The binder covers a surface of strands and adjoining loops on a carboxypeptidase-like regulatory domain-containing protein from an unclassified Empedobacter. Polar, charged and hydrophobic side chains lie side by side across this patch. The binder is an antibody Fv, made of the variable domains of a heavy chain (HC) and a light chain (LC).

Target sequence: MNKKLYSLKKIFFLTALFGGTFLFAQTKVTGTVEDVNGPIDQATVNVKGTNITTTTDADGLYQLTLEPGKYEIIVSKIGEPTTTQTINVLDENEISLDFFLQSIRILILAKSF

Starting design: VH: QVQLKESGPGLVAPSQSLSITCTVSGFSLTKYKVNWVRQPPGKGLEWLGMIYYNGSAKYNSALKSRLSISKDNSKSQVFLKMNSLHTDDTARYYCARVEESSMHYWGQGTTLTVSS VL: DIQMTQSPASLSASVGETVTITCRASGNINNNLAWYQQKQGKSPQLLVYYADKLRDGVPSRFSGSGSGTQYSLKINSLQPEDFGSYYCQHHYIFPFTFGGGTKLEIK

Co-folded model of the target and the binder:
């Protein structure tokens, strides 16, 4: 426990001595959530395994802010299957990631043919 | 009917600015995203950028410093502006309506020639 | 940026043959890929979106497949009207780059 804390302080101290600060870049992840009827208001956009979440607005737009890493982004709306996409955030200023939800009504129609 | 039609100056001198207008009919720009794509003579397609429902835009990073995309919802028009033109900007310019993240409807395109 | 490598650059085939055009992404695009056809002097037209979904009105002899970084467009029983250029494009993260294109010529 103390070794981990000491190691973190040592890393921070060395960064300060070189006159630089290491800031983790935060990437804006934006996009739209749509289905066959157009933009979806109030869809939930969640980062799997975290409490990072947002909802879409009336134009179907959402925004998340993420640090570098690999993420699974889950979009859900009541009564529809979830849609998941993965992203690998490096050091981009912004990533655009759009979602298209397939409704249960479309799946039922497809089975009828 | 969904229609998109590009109009522009046709011929422009190097170092000048380009303005191309995409006039749409049969749909509202508040409900659909629009892409801009160009194609130099005898070459492939190049994505230039996209405008969202709310008027924000995303750009091809290679051209971002020279590009501006805007719209006027009440006039049903999307605008592509490009500064500091080079002869390499000679191309056919298209606007297209985005549905399901793909370009389901395209304009006929308009040709820009950049020449002295 | 994700680069799209399309092959072959050109292809000659006879009516009735089956052809396959491939597109490789430099990173995973999670089936966020579209195929466009462009006939000489015309605007591009969407054939396939989300890798394998056929746009309404496109003949069923066209099909898309693939996952991850490797995608294909297949044309069964090639018809005279199928000649022209074909482009893939990803629509995953910006910028939405196109492949270099494949010119399909009918023998």
């Amino acid at each position: 426990m103390n070794k981990k804390l000491y190691s973190l302080k040592k890393i921070f101290f060395l960064t300060a001595l070189f006159g630089g600060t290491f800031l983790f870049a935060q990437t804006k992840v934006t996009g739209t959530v749509e289905d066959v009827n157009g933009p979806i208001d109030q869809a939930t956009v969640n980062v799997k395994g975290t409490n990072i979440t947002t909802t879409t607005d009336a134009d179907g737009l959402y925004q998340l802010t993420l640090e570098p890493g690999k993420y699974e982004i889950i979009v859900s709306k009541i009564g529809e299957p979830t849609t998941t996409q993965t992203i690998n955030v490096l050091d981009e200023n912004e990533i655009s990631l759009d979602f298209f939800l397939q409704s249960i009504r479309i799946l039922i129609l497809a089975k009828s043919f | 009917q969904v229609q998109l039609k590009e109009s522009g100056p046709g011929l422009v001198a190097p170092s000048q600015s380009l303005s191309i207008t995409c006039t749409v009919s049969g749909f509202s720009l508040t409900k659909y995203k629009v892409n801009w794509v160009r194609q130099p003579p005898g070459k492939g397609l190049e994505w230039l950028g996209m405008i969202y429902y709310n008027g924000s835009a995303k750009y091809n990073s290679a051209l971002k410093s020279r590009l501006s995309i805007s719209k006027d919802n009440s006039k049903s028009q999307v605008f592509l502006k490009m500064n500091s033109l080079h002869t390499d900007d000679t191309a056919r310019y298209y606007c297209a309506r985005v549905e399901e993240s793909s370009m389901h409807y395209w304009g006929q395109g308009t040709t820009l020639t950049v020449s002295s | 940026d994700i680069q799209m490598t399309q092959s072959p650059a050109s292809l000659s085939a006879s009516v009735g043959e089956t052809v396959t055009i491939t597109c490789r992404a430099s990173g995973n695009i999670n089936n966020n890929l579209a195929w466009y056809q462009q006939k000489q002097g015309k605007s591009p037209q969407l054939l396939v979106y989300y890798a394998d979904k056929l746009r309404d009105g496109v003949p069923s002899r066209f099909s898309g497949s693939g996952s991850g970084t490797q995608y294909s467009l297949k044309i069964n029983s090639l018809q005279p009207e199928d000649f022209g250029s074909y482009y893939c494009q990803h629509h995953y993260i910006f910028p939405f780059t196109f492949g270099g294109g494949t010119k399909l010529e009918i023998k």

Numbering runs sequentially along each chain, without a standard antibody scheme. Binder residues carry HC or LC, and residues without a prefix belong to the target. Each trial mutates the template, meaning the best design so far, and is judged against it. All structures and binding effects here are computed estimates that only experiments could confirm.

## Trial 1: HC position 100

Problem: Does HC E100→R improve complementarity with the target?

Solution: Yes, predicted binding improves. In CDR-H3, the glutamate rests against the target's F100, and the arginine does the same, so the contacts alone do not explain the gain. Charge is a plausible cause, since the site includes the acidic E34 and D98, and the mutation replaces a negative side chain with a positive one. Arginine also tends to sit well against aromatic rings. This design becomes the template.

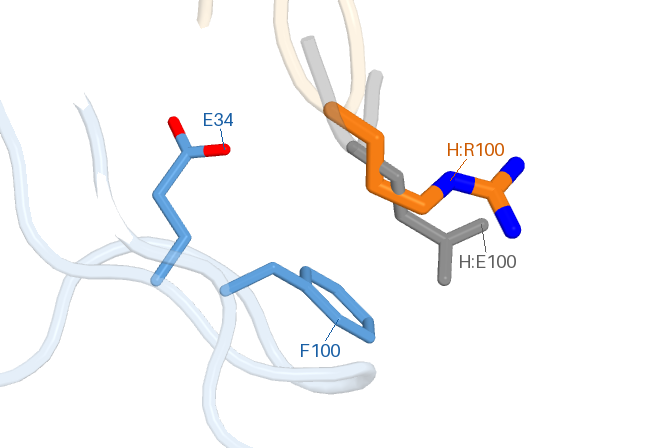
HC E100→R beside E34 and F100, with the old side chain in gray, the new one in orange and target residues in blue. Here and below, any dashes link polar atoms that lie close in one sampled model; the text goes by what most predictions agree on, which may be fewer bonds.

## Trial 2: LC positions 30 and 92

Problem: Does LC N30→A + LC Y92→K favour binding or disfavour it?

Solution: The prediction disfavours it. In the template, LC N30 of CDR-L1 hydrogen-bonds to the backbone of T86, and LC Y92 of CDR-L3 makes a backbone-to-backbone hydrogen bond with S96. The mutant cannot be placed reliably on the target, so its contacts are unknown. Alanine has no polar side chain to offer T86, and lysine trades a ring for a flexible, charged chain. Either could be responsible, and neither is kept.

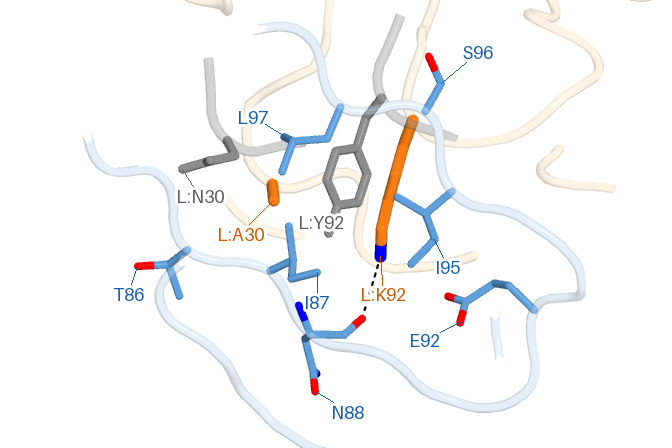
LC N30→A + LC Y92→K, with target residues including T86, I87, I95 and S96.

## Trial 3: HC position 58

Problem: What does HC K58→N do to binding?

Solution: It weakens predicted binding. The CDR-H2 lysine lies against E94 and forms a salt bridge with it, although it also sits near the like charge of K28. With asparagine, no dependable binding pose emerges. A short, neutral side chain would remove both the repulsion and the salt bridge, so the result suggests that the attraction to E94 matters more. The template keeps its lysine.

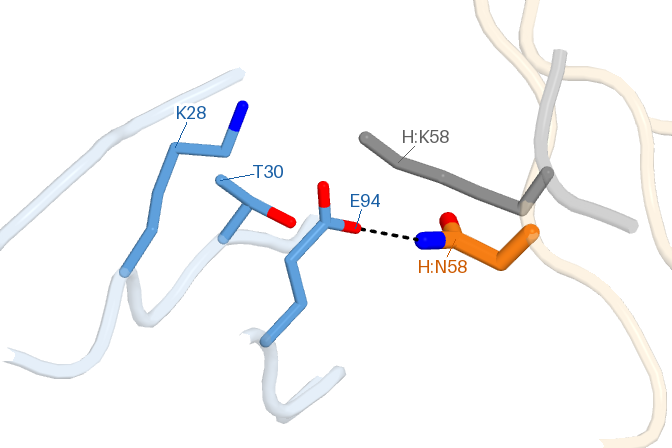
HC K58→N near K28, T30 and E94.

## Trial 4: HC position 58 and LC position 94

Problem: Does HC K58→H + LC F94→Y make the interface more complementary?

Solution: No, predicted binding worsens. Histidine, shorter than lysine and mostly uncharged, only grazes E94, and the salt bridge is gone. In CDR-L3, LC F94 rests on S96, whereas the tyrosine lies against E94. HC K31 also gains a contact with P39. The missing salt bridge would fit trial 3, but the tyrosine's own effect cannot be separated out. The template stands.

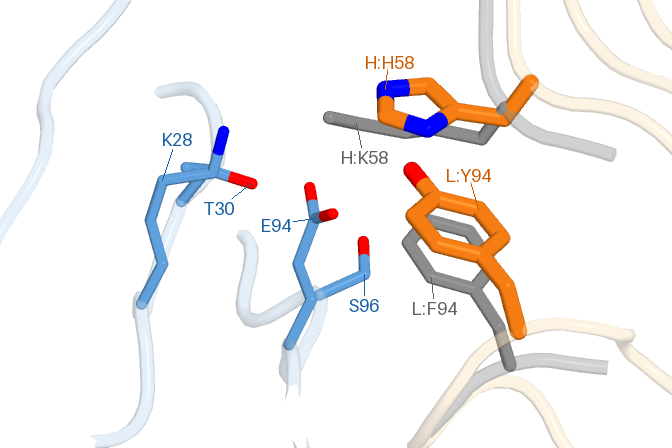
HC K58→H + LC F94→Y, with K28, T30, E94 and S96.

## Trial 5: HC position 58 and LC position 50

Problem: Is HC K58→N + LC Y50→F favourable or unfavourable for binding?

Solution: It is predicted to be strongly unfavourable. In the template, HC K58 pairs with E94, while LC Y50 of CDR-L2 hydrogen-bonds to the backbone of D98. The mutant's position on the target is uncertain. HC K58→N alone gives a smaller setback on this same template, which suggests that losing the tyrosine hydroxyl adds a cost, though neither mutant offers a trustworthy structure to check. Both mutations are dropped.

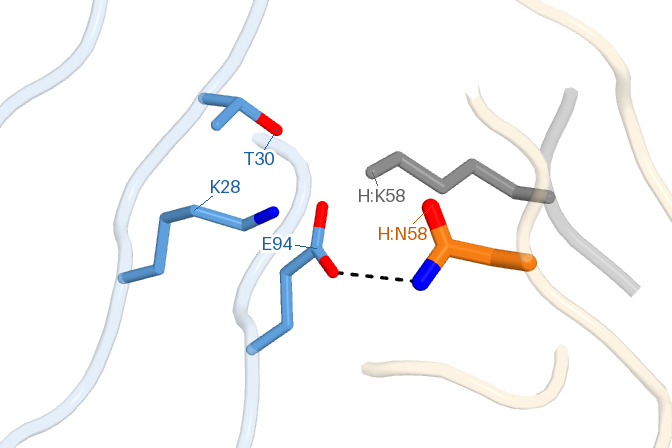
HC K58→N, shown with K28, T30 and E94.

## Trial 6: HC position 101 and LC position 30

Problem: What does HC S101→H + LC N30→I do to binding?

Solution: It greatly weakens predicted binding. HC S101 of CDR-H3 hydrogen-bonds to D98, and LC N30 to the backbone of T86. No convincing arrangement is found for the mutant complex. Histidine may be too bulky for the serine's place, and isoleucine, like alanine in trial 2, cannot hydrogen-bond through its side chain. The blame cannot be divided between them, and the template is unchanged.

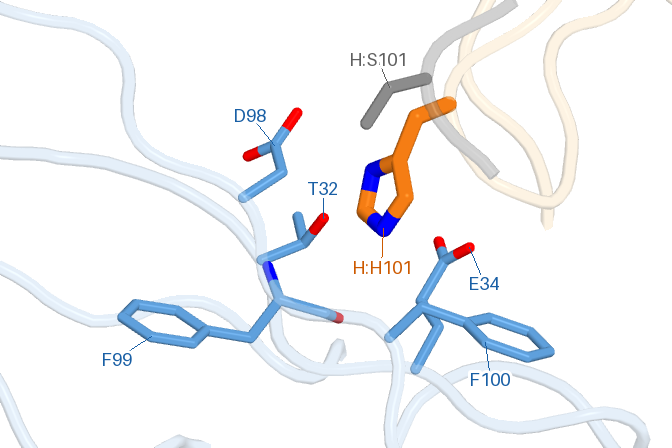
HC S101→H, with target residues including E34, D98 and F100.

## Trial 7: HC position 53

Problem: Does HC Y53→R improve the fit to the target?

Solution: No, predicted binding becomes much worse. This CDR-H2 tyrosine lies across T32, P39, D59 and L61 and hydrogen-bonds to E34. With arginine, the pose is unresolved. A positive charge might seem suited to E34 and D59, but the position appears to need the broad, rigid face of a ring more than it needs charge. The tyrosine stays.

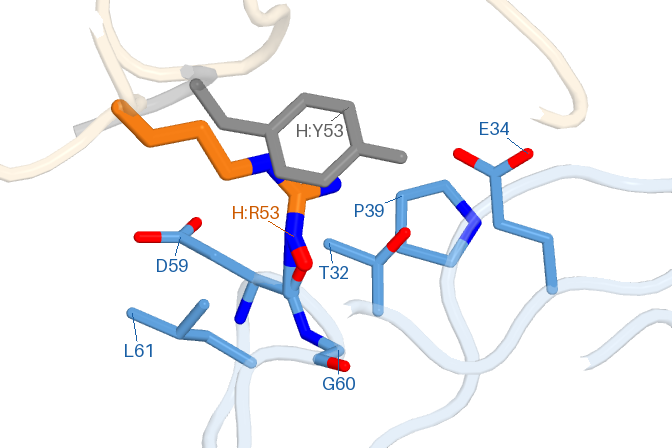
HC Y53→R among T32, E34, P39, D59 and L61.

## Trial 8: HC position 33 and LC position 96

Problem: Does HC K33→R + LC F96→R favour binding or disfavour it?

Solution: The prediction favours it. HC K33 of CDR-H1 touches and hydrogen-bonds to T32 and forms a salt bridge with D98. Arginine gives up that hydrogen bond but still rests on T32, and it pairs with E34 as well as D98. In CDR-L3, LC F96 merely leans on S96, whereas arginine hydrogen-bonds to it.

Arginine's broad guanidinium group can span neighbouring carboxylates, and it offers a serine a polar partner that phenylalanine cannot. Either change could account for the gain, and both enter the template.

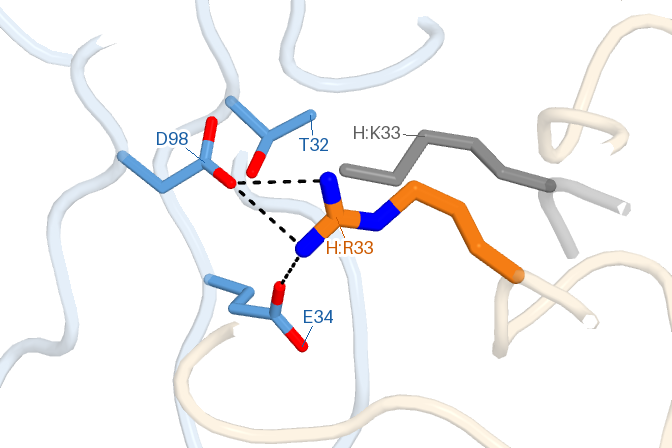
HC K33→R with T32, E34 and D98.

## Trial 9: LC position 94

Problem: What does LC F94→W do to binding?

Solution: It strengthens predicted binding. The phenylalanine contacts S96. Tryptophan keeps that contact, extends onto E94 and hydrogen-bonds to it. Nearby, LC Y92 and LC I93 come to rest on E92, while LC I93 leaves I95.

The larger ring and its NH donor probably suit this polar stretch of strand. Tyrosine also reaches E94 in trial 4, but without a hydrogen bond and alongside another mutation. The tryptophan is carried forward.

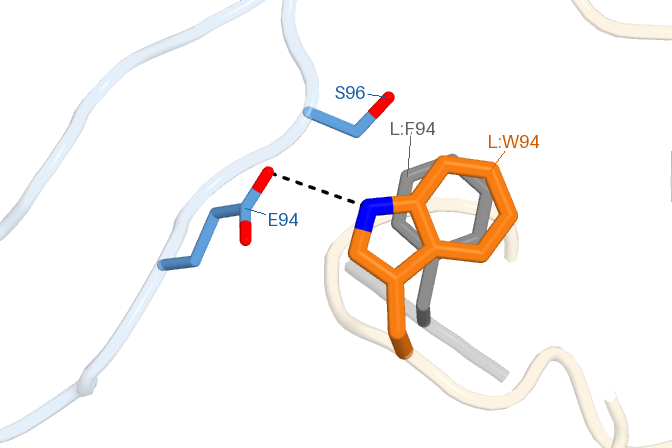
LC F94→W next to E94 and S96.

## Trial 10: HC position 53 and LC position 92

Problem: Does HC Y53→L + LC Y92→R improve complementarity at the interface?

Solution: No, predicted binding falls sharply. HC Y53 covers T32, P39 and L61 and hydrogen-bonds to E34. LC Y92 lies against E92 and I95, hydrogen-bonds to the backbone of N88 and pairs its own backbone with that of S96. The mutant has no reliable placement.

Leucine is hydrophobic but lacks tyrosine's flat face and hydroxyl, while arginine puts a long cation where lysine sits in trial 2. Losing either ring could explain the result. Both tyrosines are retained.

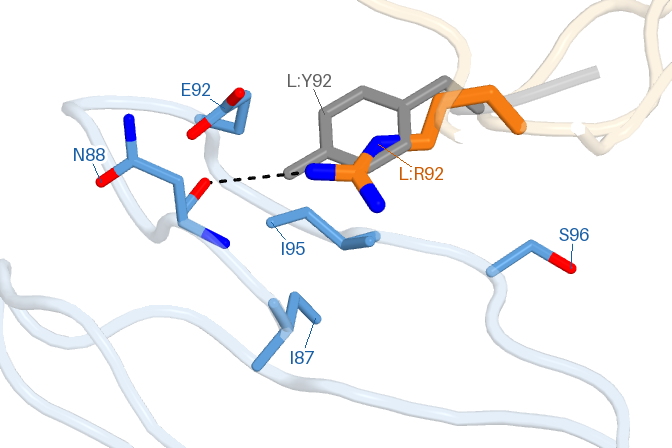
LC Y92→R among I87, N88, E92, I95 and S96.

## Trial 11: HC position 58 and LC position 32

Problem: Is HC K58→R + LC N32→Q favourable or unfavourable for binding?

Solution: It is predicted to be favourable. Arginine preserves the salt bridge to E94, unlike histidine in trial 4. In CDR-L1, LC N32 hydrogen-bonds to Q85 in the starting design, but in the current template it only brushes S96. Glutamine, longer by a methylene group, restores the bond to Q85. That extra reach is a plausible source of the gain, although the arginine may also contribute. The template takes both mutations.

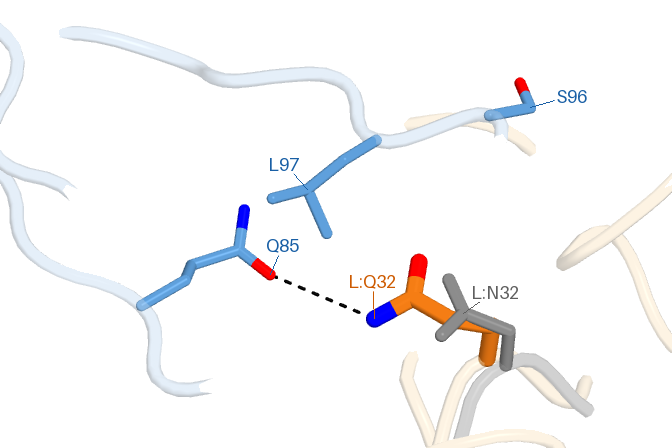
LC N32→Q with Q85, S96 and L97.

## Trial 12: LC position 92

Problem: What does LC Y92→H do to binding?

Solution: Nothing notable; predicted binding holds about steady. Histidine keeps the contact with I95 and the backbone pairing with S96, and it hydrogen-bonds to E92 where tyrosine rests against it. Elsewhere, HC K31 meets N37, HC N54 hydrogen-bonds to D59, and LC Q32 bonds to the S96 backbone. Against these gains, LC N30 loses its bond to the T86 backbone and LC W94 no longer lies against E94.

The changes seem to cancel, suggesting that a smaller polar ring can serve here. With no clear advantage, the template keeps tyrosine.

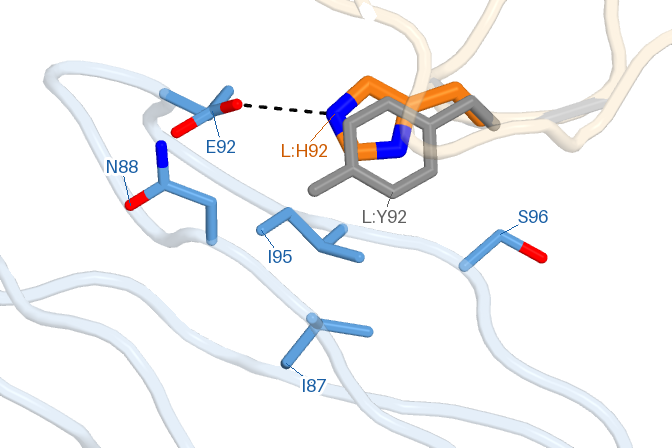
LC Y92→H with target residues including E92, I95 and S96.

## Trial 13: HC positions 52 and 100

Problem: Does HC Y52→R + HC R100→Y give a better fit to the target?

Solution: No, predicted binding is far worse. HC Y52 of CDR-H2 sits on T32 and L61, whereas arginine makes only slight contact with L61. HC R33 also loses its contact with T32. At HC position 100, tyrosine stays against F100 and adds a hydrogen bond to Q102.

Poorer packing around T32 is a likely cause, but the pair also removes the positive charge introduced in trial 1, so neither mutation can be singled out. Neither is kept.

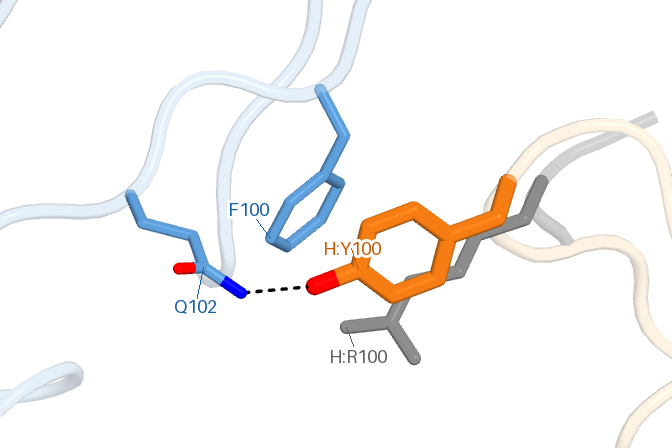
HC R100→Y beside F100 and Q102.

## Trial 14: HC position 56

Problem: Does HC S56→K favour binding or disfavour it?

Solution: Neither, it seems, as the prediction scarcely moves. This CDR-H2 position makes no persistent contact with the target as either serine or lysine. Extra positive charge apparently achieves little without a partner in reach. The serine remains.

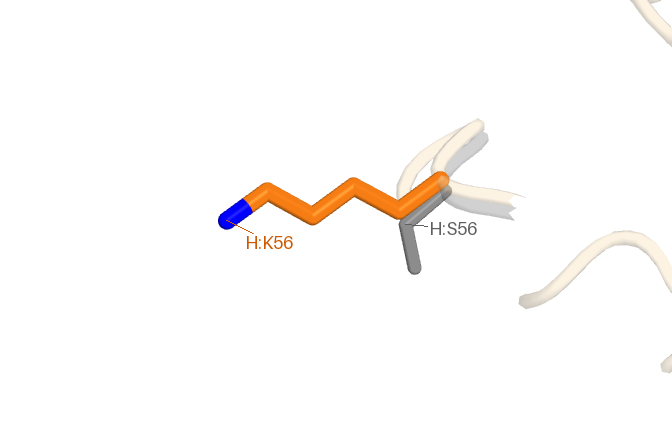
HC S56→K, with no target residue close enough to be drawn.

## Trial 15: HC positions 58 and 99

Problem: What does HC R58→E + HC E99→Q do to binding?

Solution: It weakens predicted binding. The salt bridge from HC R58 to E94 disappears, and the glutamate finds no lasting partner. HC position 99, in CDR-H3, has no stable target contact before or after. HC Y32 gains a hydrogen bond to the backbone of V36, but LC N30 loses its bond to the T86 backbone and LC W94 its packing against E94.

Charge reversal near E94 is the likelier cause, in keeping with the asparagine and histidine variants, though the glutamine is not tested alone. The template stands.

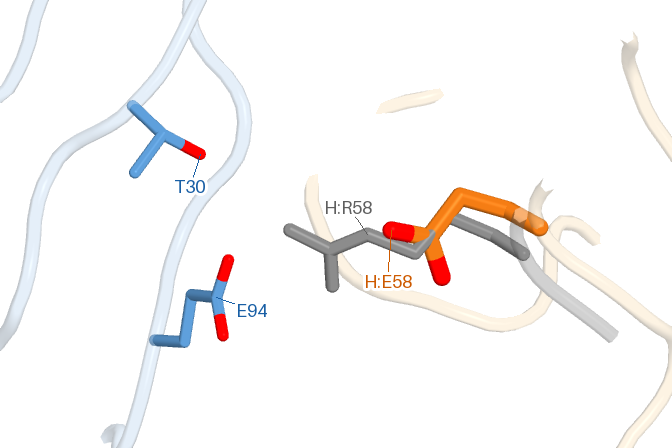
HC R58→E near T30 and E94.

## The resulting design

The best design is the template from trial 11, which carries HC K33→R + HC K58→R + HC E100→R + LC N32→Q + LC F94→W + LC F96→R. Its predicted binding is far better than that of the starting design, and its interface is modelled with confidence.

Final design: VH: QVQLKESGPGLVAPSQSLSITCTVSGFSLTKYRVNWVRQPPGKGLEWLGMIYYNGSARYNSALKSRLSISKDNSKSQVFLKMNSLHTDDTARYYCARVERSSMHYWGQGTTLTVSS VL: DIQMTQSPASLSASVGETVTITCRASGNINNQLAWYQQKQGKSPQLLVYYADKLRDGVPSRFSGSGSGTQYSLKINSLQPEDFGSYYCQHHYIWPRTFGGGTKLEIK

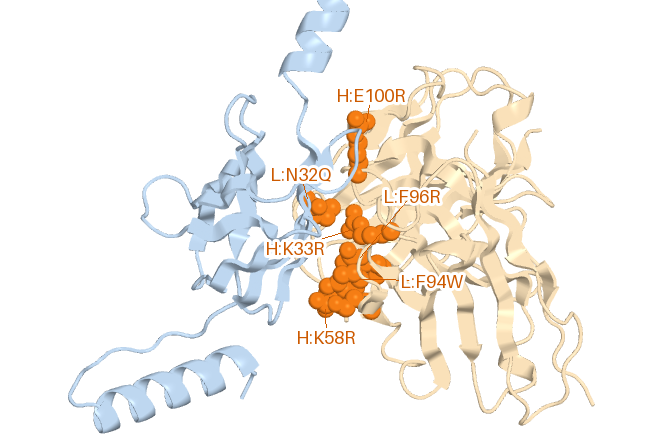
The whole final complex, with the target in pale blue, the binder in pale orange and side chains that differ from the start as orange spheres.

## What this target wants

The predictions favour positive side chains placed where they have partners: arginine at HC position 33 for E34 and D98, lysine or arginine at HC position 58 for E94, and arginine at HC position 100 against F100. They also favour rings, with HC Y52 and HC Y53 covering T32, L61 and P39, LC W94 over E94 and S96, and tyrosine or histidine at LC position 92 against E92 and I95.

Polar side chains complete the modelled interface. HC S101 bonds to D98 and LC Y50 to its backbone, LC N30 to the backbone of T86 and N88, LC Q32 to Q85, and LC R96 to S96. These positions are tested only in paired mutations, so their individual worth is less certain.

The predictions argue most directly against removing the positive charge at HC position 58 or replacing HC Y53 with arginine. More tentatively, they discourage long cations in place of HC Y52 or LC Y92, bulk at HC position 101, and nonpolar replacements for LC N30 or the LC Y50 hydroxyl. On this acidic site, positive charge is expected to help where it reaches a partner without sacrificing a well-packed tyrosine.